Shaping a minibinder to the strands and loops of Cpp4

A methionine lay among the strands of the binding site on the bacterial protein Cpp4, with leucines nearby and loops bearing tyrosines, lysines and aspartates. A 93-residue minibinder was varied against this surface. Every structure and binding effect described here was computed with a prediction model, and none was measured.

Target sequence: MRTEYKHNPPIPYSLHDMRVKKIIIQDQTIALEFEDGYEKLTEPFEQVEGNITIEGVDFDCTCVMLQSKWGNYGKFNGEKLELEHFIKRYKNYSFEIVNELYGYNQVLYSGYLSILETEDLVQMDISIYFTGKIIYDTKE

Starting binder: GTIKVRILVDKTKKGITVWVIATTEVGGQTQVNAVTMPVDLDKLRAAMREELPELTDEQIEEIAEIVAEEEAEMLADPDKGFSQVNLLFPRPN

The two are predicted to dock like this:
Amino acid sequence: MRTEYKHNPPIPYSLHDMRVKKIIIQDQTIALEFEDGYEKLTEPFEQVEGNITIEGVDFDCTCVMLQSKWGNYGKFNGEKLELEHFIKRYKNYSFEIVNELYGYNQVLYSGYLSILETEDLVQMDISIYFTGKIIYDTKE
Amino acid sequence: GTIKVRILVDKTKKGITVWVIATTEVGGQTQVNAVTMPVDLDKLRAAMREELPELTDEQIEEIAEIVAEEEAEMLADPDKGFSQVNLLFPRPN
Repeated sequence: MRTEYKHNPPIPYSLHDMRVKKIIIQDQTIALEFEDGYEKLTEPFEQVEGNITIEGVDFDCTCVMLQSKWGNYGKFNGEKLELEHFIKRYKNYSFEIVNELYGYNQVLYSGYLSILETEDLVQMDISIYFTGKIIYDTKE
Repeated sequence: GTIKVRILVDKTKKGITVWVIATTEVGGQTQVNAVTMPVDLDKLRAAMREELPELTDEQIEEIAEIVAEEEAEMLADPDKGFSQVNLLFPRPN
């Protein structure tokens, strides 16, 4: 049985409107490198430089989902990529996180991929299945 | 106002899972509620009823029927591994 996580957990940081510039796979981890870090949800409330590491990732249950640029409602024939293939295909981008959604052993980062050469925005979701921890590596 | 619903159905080696993500505007603020689970239509209906209170029973049934159809297509077609359906519902009066 799998329990869905409805509310924001007591996470000390918000990724809303923050931008990921690089995603790195190493063994069973994913590292997200942020352009400008993320927001503290504890006093003092401020943006801090930092990255995220997610441990215990199952890459067979992890993917990137790209929606077609047009047609915001209805059924979409977008593209599902393995994370490794996304990383190989896209080198110069900014992924703005709009929503972070947490399930049991899952996180979905929803937002917009900006391809820096073309000015296009593509709706993108990163779905990560993981059994380890999400680690917020801040520079303090 | 409106309710925007994203349905994501994903087939992996471990099975077929679903995200149902409901987004609304409440008092000028965006509210996002979601459920995720392996596809089991009775459990999904119950989870949406509990966790997506903005949805009517009729809307919940429509979502469940879409999930059932997408799951059936994925089981019948080995090359179909992902489906996304976006819906726009009016808020109930």

The binder's first and fourth strands, with neighboring loops and helices, supplied mostly polar contacts, while its second strand laid W19 and I21 against target L101. Each design was compared with the parent, the best sequence up to that point. Residues belong to the binder unless marked as the target's.

L8M+G81T+L88E left predicted affinity about the same. On the first strand, methionine packed against target L108 and D125, which leucine had only grazed, and loop residue T81 made a backbone hydrogen bond to target K80. On the fourth strand, glutamate gave up leucine's contact with target Y73, so gains and losses may have canceled.

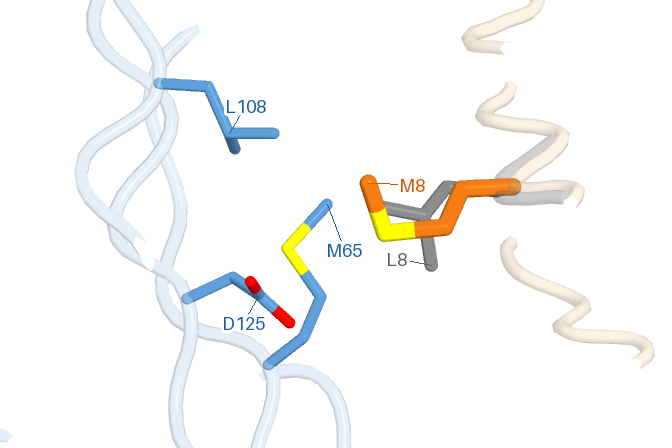
L8M, with the old side chain in gray, the new one in orange, and target M65, L108 and D125 in blue. Throughout, dashed lines are the polar contacts of just the one model drawn; only those that persist from model to model count as bonds in the text.

With E51D+E70K+S83A, predicted affinity decreased. The shorter aspartate on the first helix no longer reached target K6. On the second helix, reversing the charge at position 70 removed a salt bridge to target K75, a plausible cost, although E69 took over from E73 in pairing with that lysine.

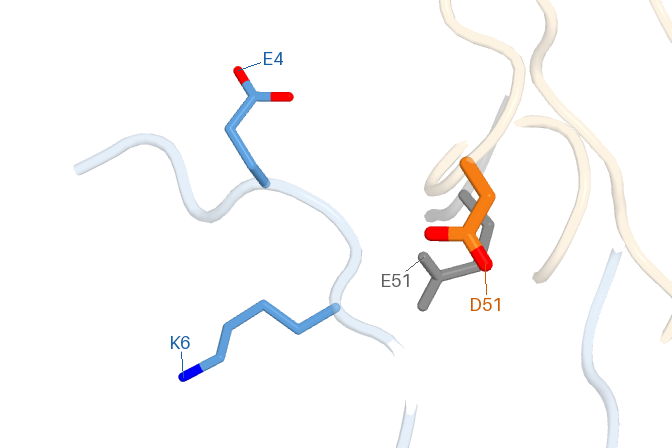
E51D beside target E4 and K6.

V32R+T36G+F82L came out behind in the prediction. On the third strand, arginine gained a hydrogen bond to target N99 and glycine a backbone bond to target Y104. On the fourth, leucine kept phenylalanine's contacts with target M65 and K80. These contacts did not explain the decline, though glycine generally destabilizes strands.

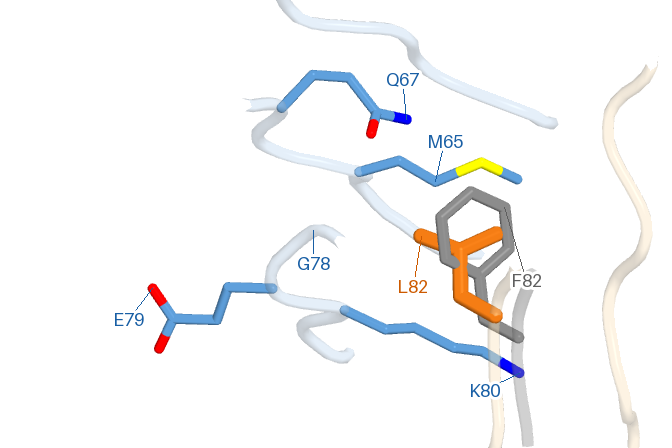
F82L with target M65, Q67, G78, E79 and K80.

K13I+V32R+E50Y was less likely to bind, by the model. Isoleucine still touched target D60 but could not keep the loop lysine's salt bridge. R32 again bonded to target N99 and Y50 met target Y5, while A34 lost its contact with target L101.

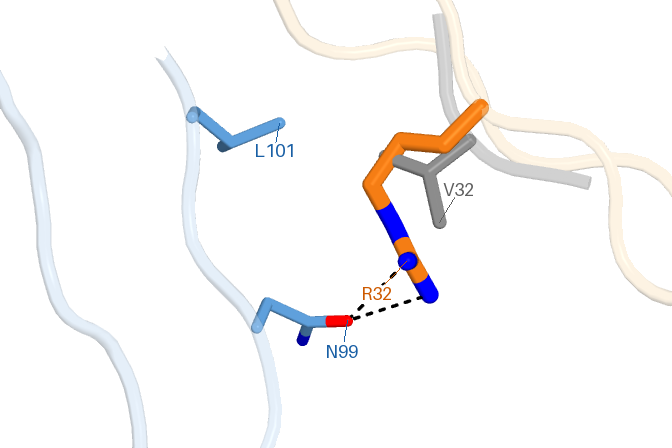
V32R near target N99 and L101.

For V32R+T36G+E51D, the predicted effect was negative. R32 and G36 repeated their earlier bonds, and D51 traded target K6 for target H7. Arginine at position 32 had now accompanied a decline each time it appeared, suggesting a poor fit beside the hydrophobic target L101, but it was never tested alone.

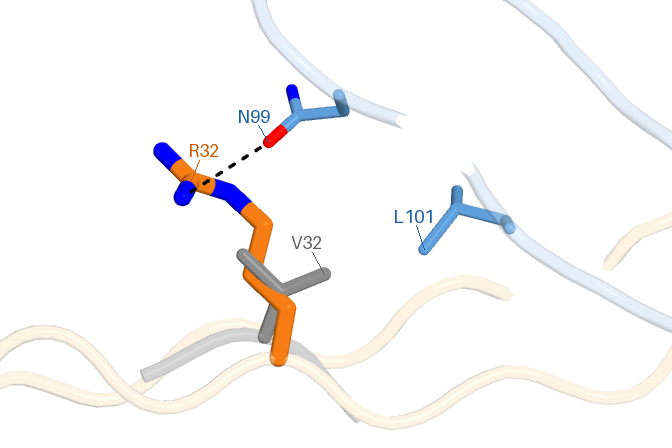
V32R with target N99 and L101.

K4Q+R6L+K11M decreased predicted affinity sharply, and the model could no longer place the binder with confidence. All three replacements removed positive charges from the first strand. R6 seemed the likeliest loss, having formed a salt bridge with target D125 and a hydrogen bond with target S110, neither possible for a leucine side chain.

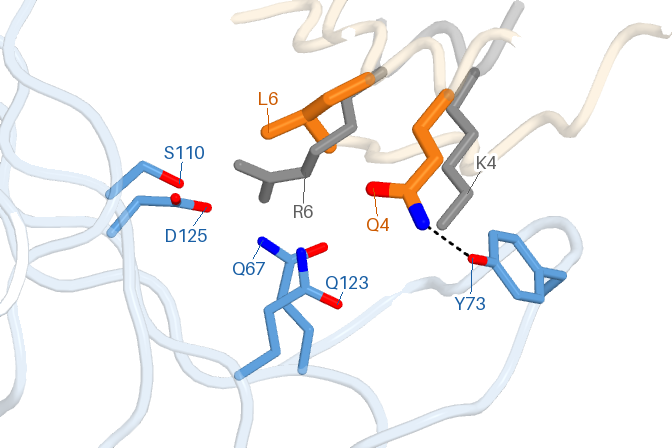
R6L and K4Q with target Q67, Y73, S110, Q123 and D125.

D10W+K11W+K13L came out level with the parent in the prediction. At the end of the first strand, W10 exchanged a salt bridge to target K80 for packing against that lysine and target C63, M65 and S127. The added burial may have offset the loss of both the K11 backbone bond to target K80 and the K13 salt bridge.

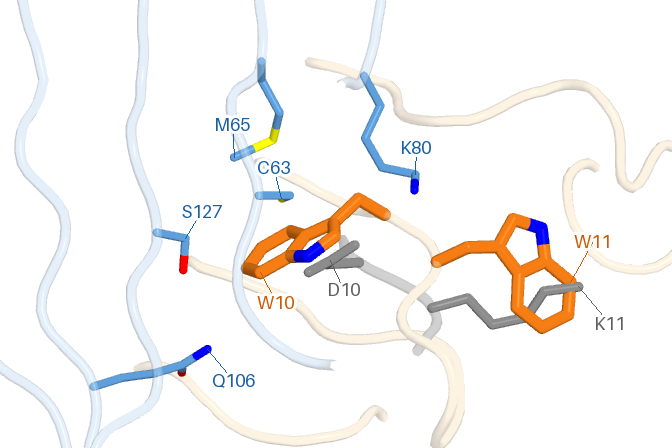
D10W and K11W with target C63, M65, K80, Q106 and S127.

With D10N+V32T+F82W, predicted affinity increased, and this design became the parent. Phenylalanine had covered target M65 and K80, whereas the larger tryptophan ring also spread across target N77, G78 and E79. Asparagine held target K80 by a hydrogen bond instead of a salt bridge, and T32 remained peripheral. The broader aromatic contact was a likely contributor, though it was not isolated.

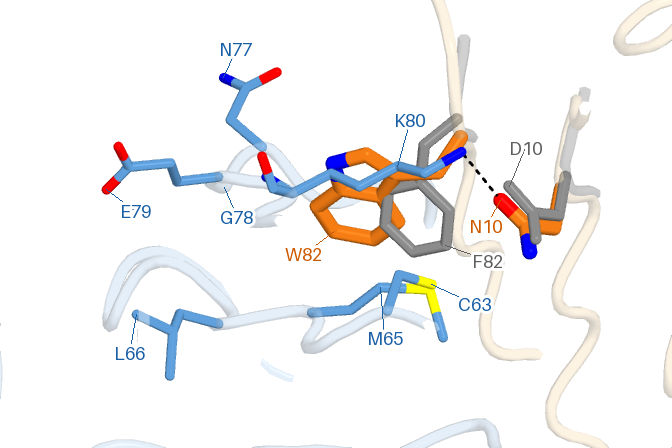
F82W and D10N with target C63, M65, L66 and N77 through K80.

T2V+T17L+G81T came out ahead in the prediction and was carried forward as the parent. On the second strand, leucine packed against target Y104, which threonine had scarcely reached, and a nonpolar side chain suits such a ring. V2 made no lasting contact, and T81 kept the backbone bond that glycine made in the parent. L17 therefore offered the most visible explanation.

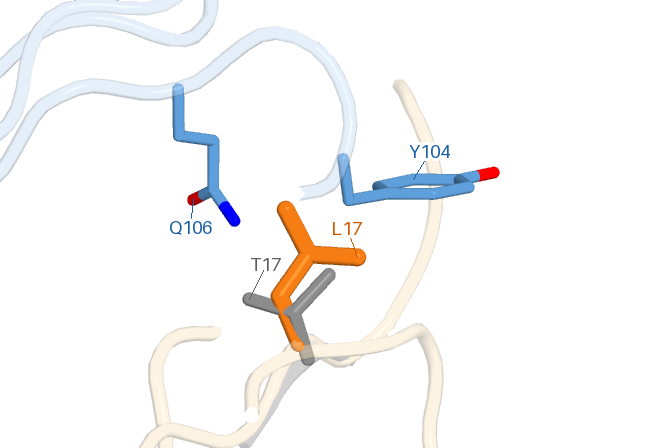
T17L beside target Y104 and Q106.

L8V+T36I+E73Y had a negative predicted effect. Isoleucine lacked the hydroxyl through which threonine could bond to target Q106, and tyrosine lost glutamate's salt bridge to target K75. Both V8 and W19 now touched target M65, but W19 left target L101, Y102 and Q106, suggesting a disturbed central patch.

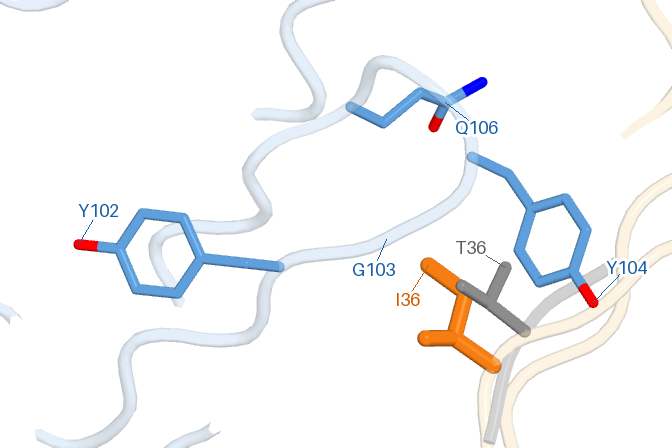
T36I with target Y102, G103, Y104 and Q106.

L8E+K11I+G28S was far less likely to bind, by the model. Glutamate put a negative charge close to target D125, where leucine had been neutral. Because I11 retained the backbone bond to target K80 and loop residue S28 stayed clear of the target, repulsion was the most plausible cause.

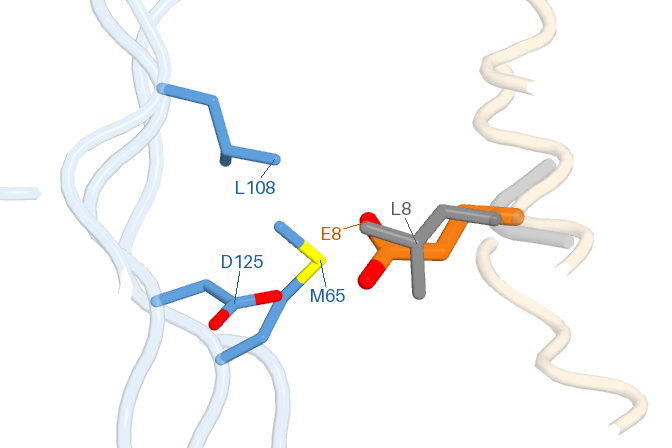
L8E with target M65, L108 and D125.

K11D+T30R+F89L made little difference to predicted affinity. The bond from position 11 to target K80 survived the charge reversal, as was reasonable for one made through the backbone. R30 only brushed target V98, and position 89 had no stable contact with either side chain.

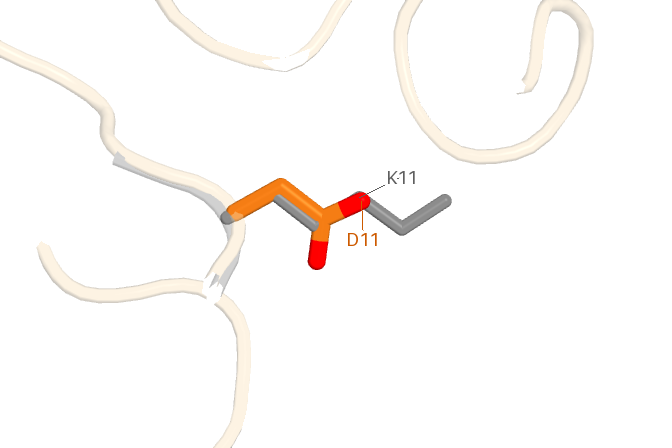
K11D, with no target residue close enough to be drawn.

W19L+Q29K+N86W fell far behind in the prediction. W19 had spanned target L101, Y102, Q106 and L108, but the smaller leucine reached only L108. W86 preserved asparagine's packing on target Y73 and F76 and its backbone bond to target G74, and K29 made no steady contact. The shrunken hydrophobic patch probably mattered most.

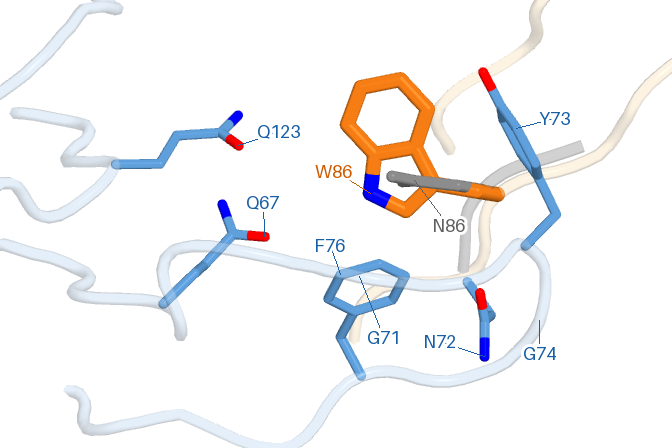
N86W with target Q67, G71 through G74, F76 and Q123.

For R6K+T32N+P53D, the predicted effect was roughly neutral. Lysine lost arginine's hydrogen bond to target S110 but kept the salt bridge to target D125, suggesting that charge was the more important feature. N32 added a hydrogen bond to target N99, and loop residue D53 stayed off the interface.

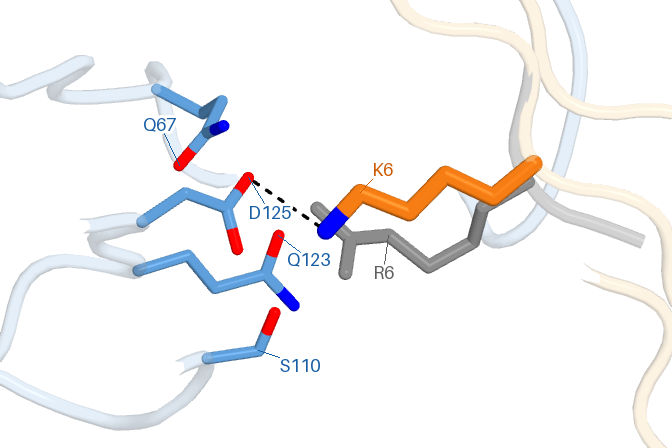
R6K with target Q67, S110, Q123 and D125.

R6Y+K14A+V85Y decreased predicted affinity. Tyrosine at position 6 bonded to target D125 but brought no countercharge, and alanine removed the loop's salt bridge to target D58. New packing of Y85 on target G74 and K75 apparently did not compensate for the lost ion pairs.

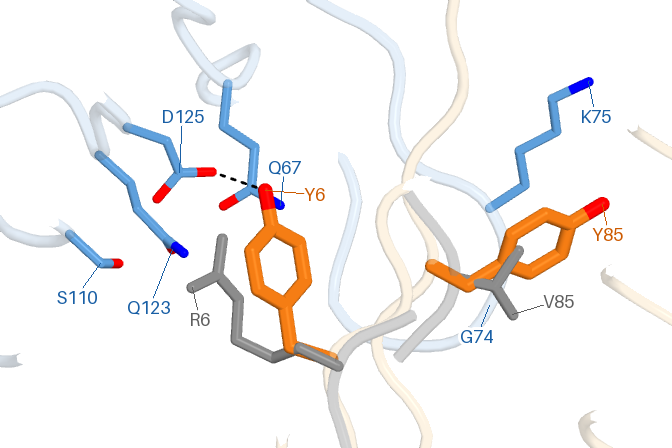
R6Y and V85Y with target Q67, G74, K75, S110, Q123 and D125.

R6S+L8N+I21F was less likely to bind, by the model. Serine was too short to keep any of arginine's contacts, although N8 supplied a hydrogen bond to target D125. F21 extended the packing from target L101 to L108, while T36 and Q84 lost hydrogen bonds. As before, an uncharged position 6 accompanied a decline.

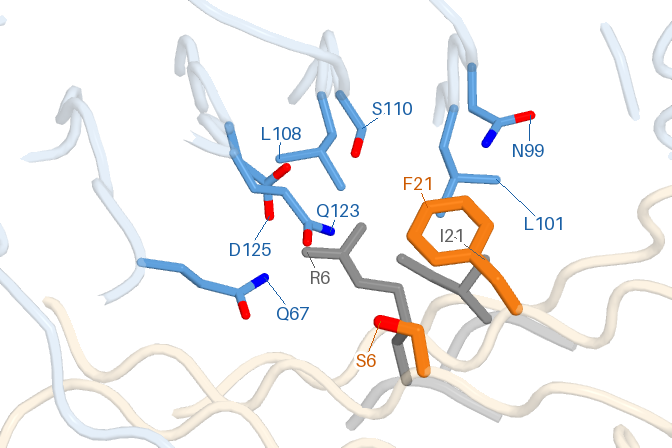
I21F and R6S with target Q67, N99, L101, L108, S110, Q123 and D125.

With L17K+M37L+K80R, predicted affinity dropped steeply. Lysine abandoned leucine's packing on target Y104, and K14 lost contact with target Y129. L37, like methionine, only skimmed target Y104, and binder R80 no longer showed lysine's close approach to target K75. Placing a charge at a hydrophobic contact was the likeliest fault.

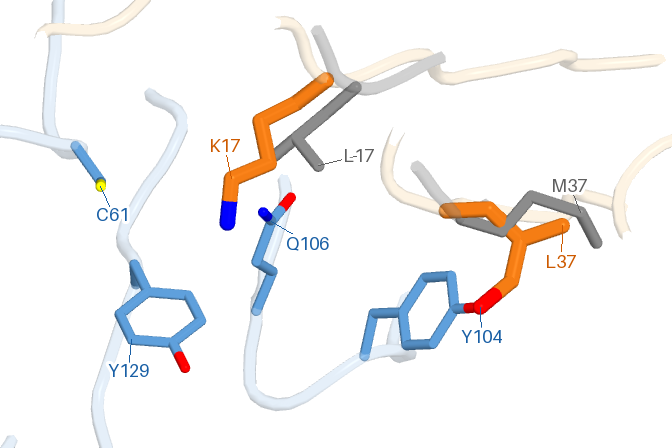
L17K and M37L with target C61, Y104, Q106 and Y129.

The best design overall combined D10N+V32T+F82W with T2V+T17L+G81T. Its predicted affinity was far above that of the starting binder, and its interface was modelled with confidence.

Final binder: GVIKVRILVNKTKKGILVWVIATTEVGGQTQTNAVTMPVDLDKLRAAMREELPELTDEQIEEIAEIVAEEEAEMLADPDKTWSQVNLLFPRPN

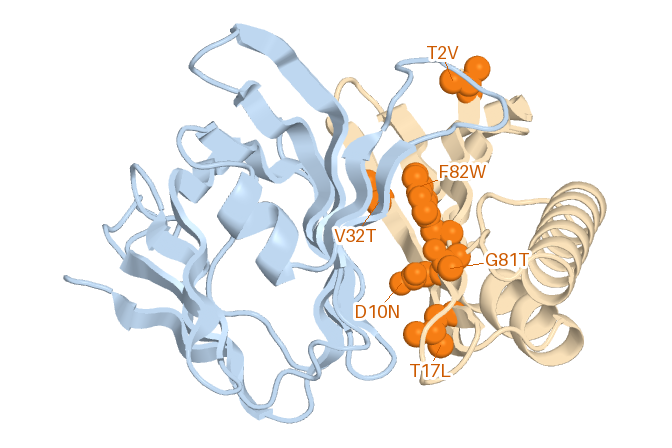
The final complex, with the target in pale blue, the binder in pale orange, and side chains that differ from the start as orange spheres.

Although replacements were always tested in groups, the predictions favored a consistent pattern: tryptophan at position 19 over target L101 and L108, another at 82 over target M65 and K80, and a nonpolar residue such as leucine at 17 against target Y104. Around these, they favored arginine or lysine at 6 for target D125, threonine at 36 for target Q106, and opposite charges facing target D58 and K75. Q84 and N86 supplied backbone bonds to target F76 and G74, while position 11 tolerated quite different side chains.

The predictions argued against an acid at position 8, a neutral residue at 6, a smaller side chain at 19, lysine at 17 and, less certainly, arginine at 32.